Scientist: The target is a bacterial [ribosomal protein bS18]-alanine N-acetyltransferase, and the binder is a helical minibinder of 94 residues.

Target sequence: MMNYQLREATIADLDGIMNVEIQSFSLPWSREAFYNEFVKNHFARYFVIVDQEKIIGYCGVWLVVDEAHITNIAILPEYRGQKLGELLLSSIMDYSIQQGAKSMTLEVRVSNIIAQSLYKKLGFFEGGIRKNYYTDNQEDALVMWVNL

Starting binder: MSEEFKRELKELKWIIEEIMQAAQDLHQEVSNKEAKEYLKASIRNLADALHLIEAVLRAAEEETQRASLEDAMGFLKEAAADGERAVEILEEEQ

Backbone model:
Amino acid sequence: MMNYQLREATIADLDGIMNVEIQSFSLPWSREAFYNEFVKNHFARYFVIVDQEKIIGYCGVWLVVDEAHITNIAILPEYRGQKLGELLLSSIMDYSIQQGAKSMTLEVRVSNIIAQSLYKKLGFFEGGIRKNYYTDNQEDALVMWVNL
Amino acid sequence: MSEEFKRELKELKWIIEEIMQAAQDLHQEVSNKEAKEYLKASIRNLADALHLIEAVLRAAEEETQRASLEDAMGFLKEAAADGERAVEILEEEQ
């Protein structure tokens, strides 16, 4: 049985989200970028997984008309392998449906076979390529979609 | 990239976000299905441009920044074209 809490994030969670971000991505979003998501971006919603007040994972989504666009999803390295990414994404899919979304999309590195396999398990299919999308190594992004 | 250019890109993001919100409000008010589809396409292209501008703000190399900005400009042109088509449809209904 999982002992973690999943909840919508608030701006008070910003430092914890940043901790997950810097350990998860080679090109992390800046603290200012996340701050603007909470304060200025009316499309954005964020969720966190918490272990005894420690933020161990987060996922963000932009709700655009009837589409949900995943911005980022990350779990701290030492907490991986417990299907927490799947739990986060499934929860945001449910939330997005409640908000009127008919589809969801995300970008993933073409080299990230593990994440791609998870997304396919959840019903996502390949929808195109964004060339040179990841600016650290000019890797292409696979765009994936799912009907909700 | 220079701090001035970063500031200009962040301001552009804010303007695009404002336009997206206005377009989404219009999409909710409009009943014409074809106009709604063009508004949706316009908003999608604006969102794609925002993603690329954020990637530019994080880019380490100047060549990658230029390529991403060119792609973002393409999405902005598509958004404008789709928005114009929606307005044309709505004006014809009056």

What does the site look like?

Colleague: The target's strands offer hydrophobic W62 and V64 along with charged E67, E107 and R130. Its loops add W29, F43, V65 and D66, and a helical stretch carries E32, E37 and K40. All structures and outcomes here are computed, with no experiment behind them.

Scientist: The first step is E17P+A59L, in the binder's first helix and a loop. What happens?

Colleague: It comes out behind in the prediction. Binder E17 sits near the like-charged target E37, and binder A59 rests against target T135, but the variant cannot be placed reliably. Proline may disrupt the helix, though the two substitutions aren't separated. The start remains the parent sequence.

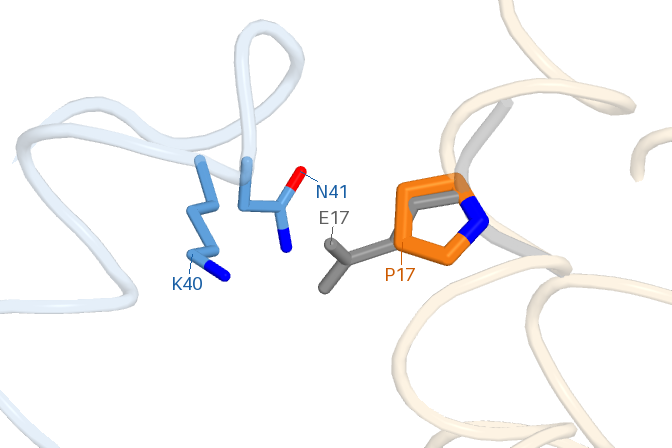
E17P is shown near target K40 and N41, with the old side chain gray, the new one orange and target residues blue. Here and below, any dashes link polar atoms that lie close in one sampled model; the text goes by what most predictions agree on, which may be fewer bonds.

Scientist: What about K40Q, in the binder's second helix?

Colleague: That is predicted to impair binding and is dropped. The lysine lies against target V65 and E67 and forms a salt bridge with D66. Glutamine yields no dependable binding geometry, which suggests that this acidic patch needs a positive partner.

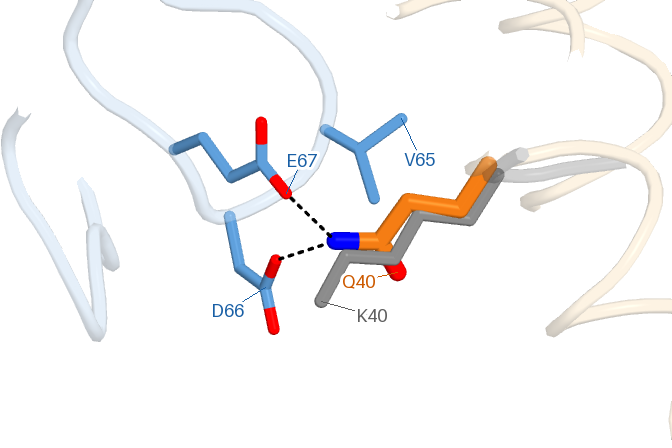
Binder K40Q is shown with target V65, D66 and E67.

Scientist: And I43A, one turn along?

Colleague: It is expected to help, and it enters the parent sequence. Isoleucine presses against target V64 and V65, whereas alanine only grazes them, and binder K40 gains close contact with target D66. The smaller side chain may let the helix settle better.

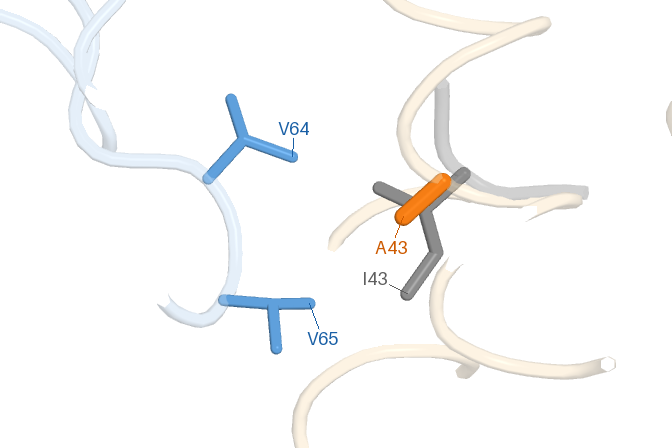
I43A appears beside target V64 and V65.

Scientist: How does K40A+D48L fare on that same helix?

Colleague: The predicted effect is negative, so the pair is set aside. The binder loses its salt bridges from K40 to target D66 and from D48 to target R130, leaving only glancing contacts. Binder W14 also loses contact with the target's K40. Given K40Q, losing the lysine could be enough to explain this.

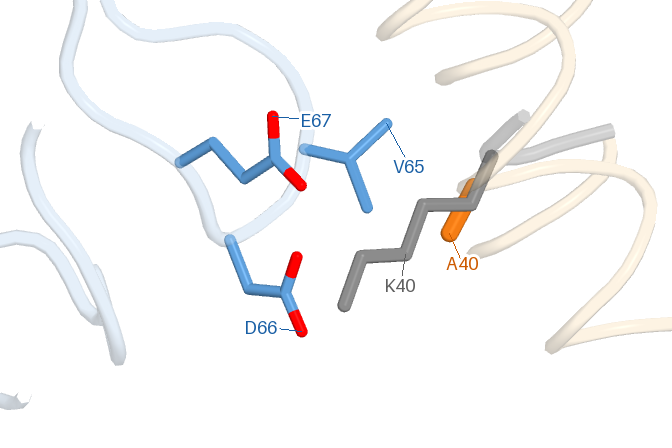
Binder K40A is drawn with target V65, D66 and E67.

Scientist: What does K10R do in the first helix?

Colleague: Predicted binding is about the same, and lysine stays. Its salt bridge to target E32 gives way to a faint touch from arginine, while binder E54 gains contact with target W29. That bridge seems to contribute little.

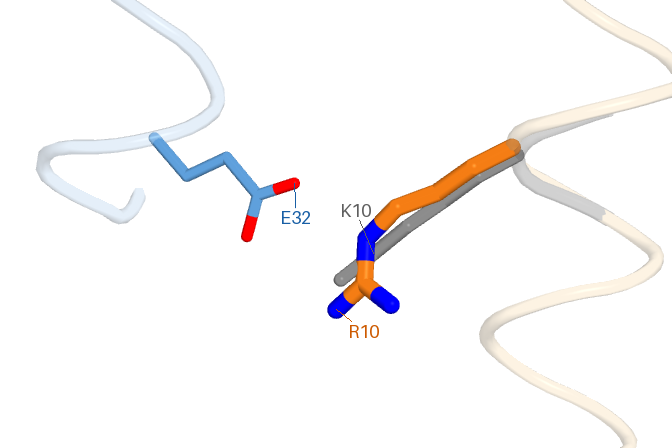
K10R is shown with target E32.

Scientist: And lengthening an acid, with D48E?

Colleague: It comes out level in the prediction and isn't kept. Glutamate preserves the salt bridge to target R130 but approaches the target's acidic E107, so the extra reach offers no evident advantage.

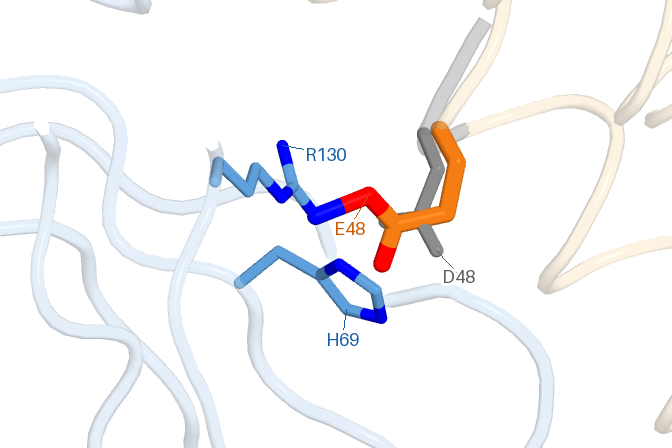
D48E appears with target H69 and R130.

Scientist: What about K10A+E61R?

Colleague: The predicted effect is neutral, and neither is retained. Alanine gives up the bridge to target E32, again suggesting it is dispensable, while binder E54 picks up target W29. Binder position 61, in a loop, makes no lasting contact with either side chain.

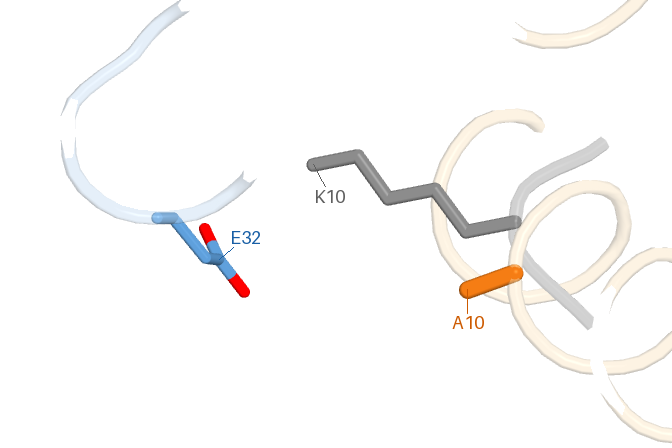
K10A is drawn alongside target E32.

Scientist: How about Q24K, in the first helix?

Colleague: That variant is expected to be a weaker binder, so glutamine stays. Glutamine touches target F43 and V65 and hydrogen bonds to the V65 backbone. Lysine keeps only F43. Binder A47 gains target V64, but binder K40 loses target E67. The backbone hydrogen bond probably helps position this part of the interface.

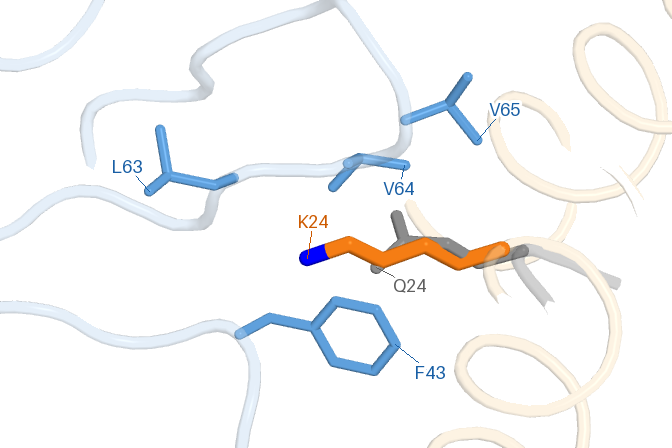
Q24K is shown among target F43, L63, V64 and V65.

Scientist: What comes of A43K+E61D?

Colleague: It falls far behind in the prediction and is discarded. Binder A43 only skims target V64 and V65, and binder E61 has no stable partner. The variant gives no trustworthy arrangement to inspect. A long, charged lysine crowding the valines is a plausible cause, though it isn't tested alone.

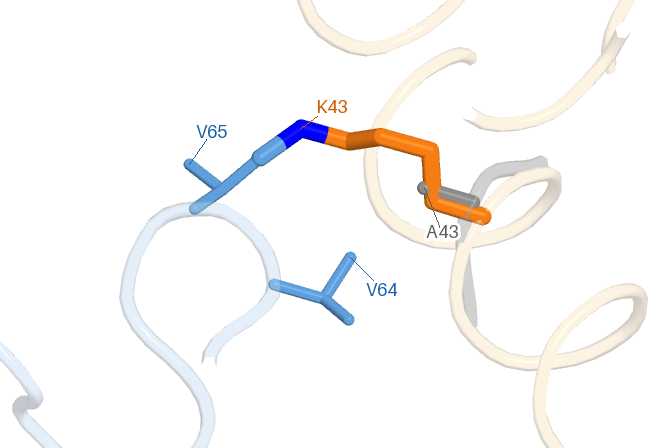
A43K appears next to target V64 and V65.

Scientist: And Q21E+E61K?

Colleague: Predicted binding hardly moves, so the parent sequence stands. Binder Q21, in the first helix, contacts target F43. Glutamate keeps that and adds contact and a hydrogen bond with target H42, while binder K61 brushes target Q138. The contacts don't explain why these additions bring no gain.

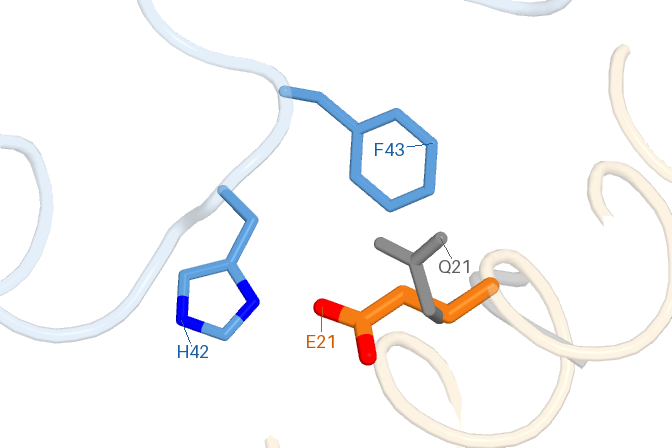
Q21E is drawn with target H42 and F43.

Scientist: What does E17L+T64Y do, in the first and third helices?

Colleague: It is predicted to improve binding, and both carry forward. Leucine removes an acid near target E37 and nestles against target N41 and F43. Tyrosine keeps threonine's contact with target T135 but loses its hydrogen bond to Q138. Binder W14 also reaches target N36. Trading repulsion for nonpolar contact is a reasonable explanation, but neither substitution is isolated.

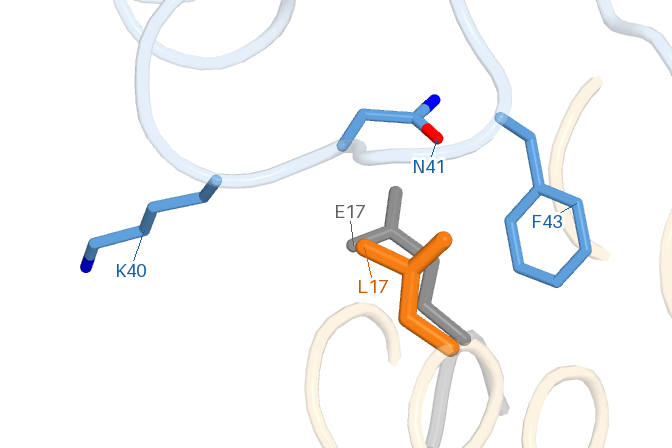
E17L is shown with target K40, N41 and F43.

Scientist: How does K10E+D48S compare?

Colleague: It roughly ties in the prediction and isn't adopted. Binder position 10 loses its bridge to target E32 and just reaches N36. At binder position 48, serine replaces the salt bridge to target R130 with a hydrogen bond. Neither charge pair appears essential.

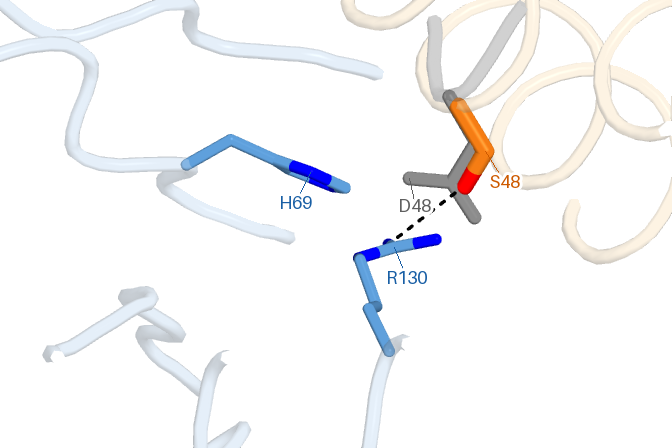
D48S appears near target H69 and R130.

Scientist: What about L50H+Y64T, which alters the second helix and restores the threonine?

Colleague: The pair comes out ahead in the prediction and joins the parent sequence. Histidine lies against target W62, as leucine does, and threonine regains the hydrogen bond to target Q138 while keeping T135. Binder L17 and M20 now meet target W62 too, although binder R44 loses some contact with target E67. A closer fit around the tryptophan, the restored bond, or both could be responsible.

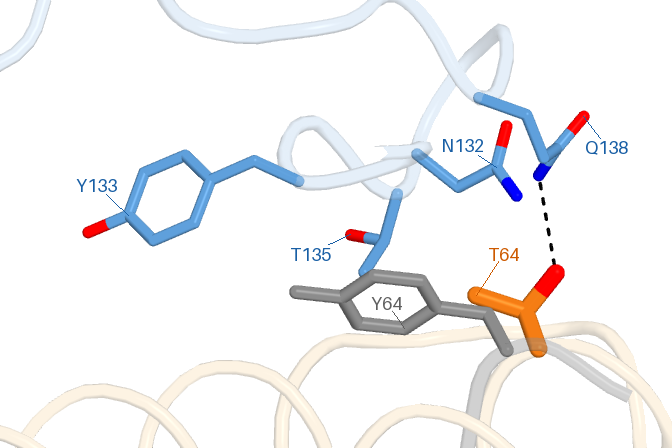
Y64T is drawn with target N132, Y133, T135 and Q138.

Scientist: And W14E+D48L?

Colleague: The predicted effect is positive, and both are kept. Binder W14, in the first helix, leans on target K40, and glutamate holds that contact while adding a salt bridge. Binder D48 bridges to target R130 but sits near the acidic E107. Leucine gives up both the attraction and the repulsion and rests against the arginine. Either substitution may supply the gain, and the result fits K40A being the liability in K40A+D48L.

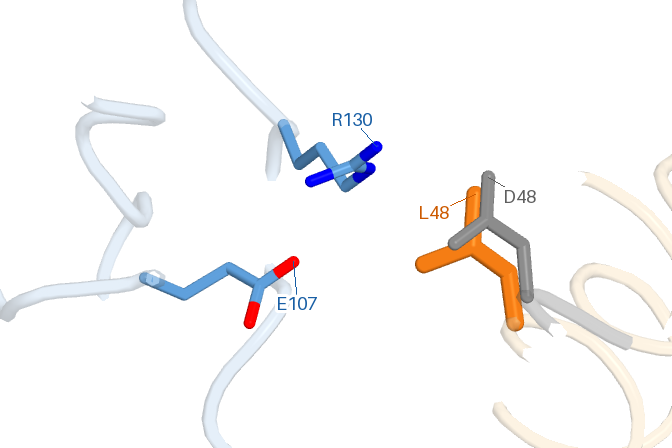
D48L is shown with target E107 and R130.

Scientist: What happens with Q21K?

Colleague: No real change in binding is predicted, so glutamine remains. The side chain trades target F43 for H42, and binder A59 gains contact with target T135. Together with Q21E, this suggests that binder position 21 tolerates either charge.

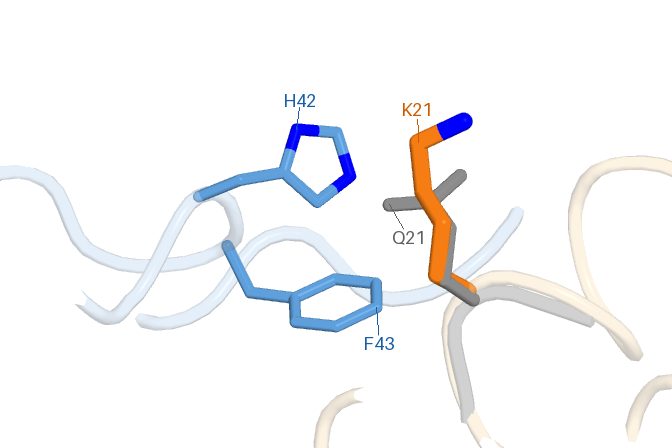
Q21K appears beside target H42 and F43.

Scientist: Which design ranks highest overall?

Colleague: The one carrying W14E+E17L+I43A+D48L+L50H. It is expected to be a far stronger binder than the start, and its interface is modelled with confidence.

Its sequence is: MSEEFKRELKELKEIILEIMQAAQDLHQEVSNKEAKEYLKASARNLALAHHLIEAVLRAAEEETQRASLEDAMGFLKEAAADGERAVEILEEEQ

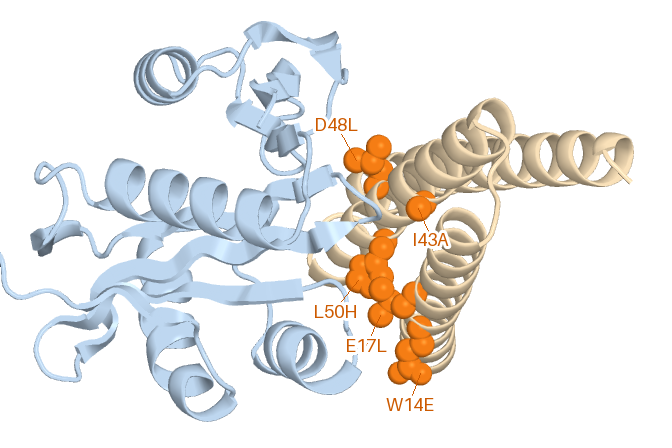
The whole final complex shows the target in pale blue, the binder in pale orange and side chains that differ from the start as orange spheres.

Scientist: So what does this target want from a binder?

Colleague: The predictions favor lysine at binder position 40 facing target D66, glutamine at binder 24 bonding to the target's V65 backbone, and a small residue at binder 43 beside the target's valines. Single substitutions support each of these.

They also favor surrounding target F43 and W62, using binder L17, M20, A47, H50 and H51, along with an acid at binder 14 facing target K40 and leucine at binder 48 against target R130. That evidence comes from paired substitutions or modelled contacts alone, so individual contributions are less certain. Around this core, binder R44 pairs with target E67, binder E54 and R58 meet target W29, and binder L52 and T64 touch target Y133 and T135, respectively.

Binder positions 10, 21 and probably 61 look permissive. The predictions argue against removing the binder's charge at 40, putting lysine at 24 or placing bulk at 43, and, more tentatively, against proline or an acid at 17.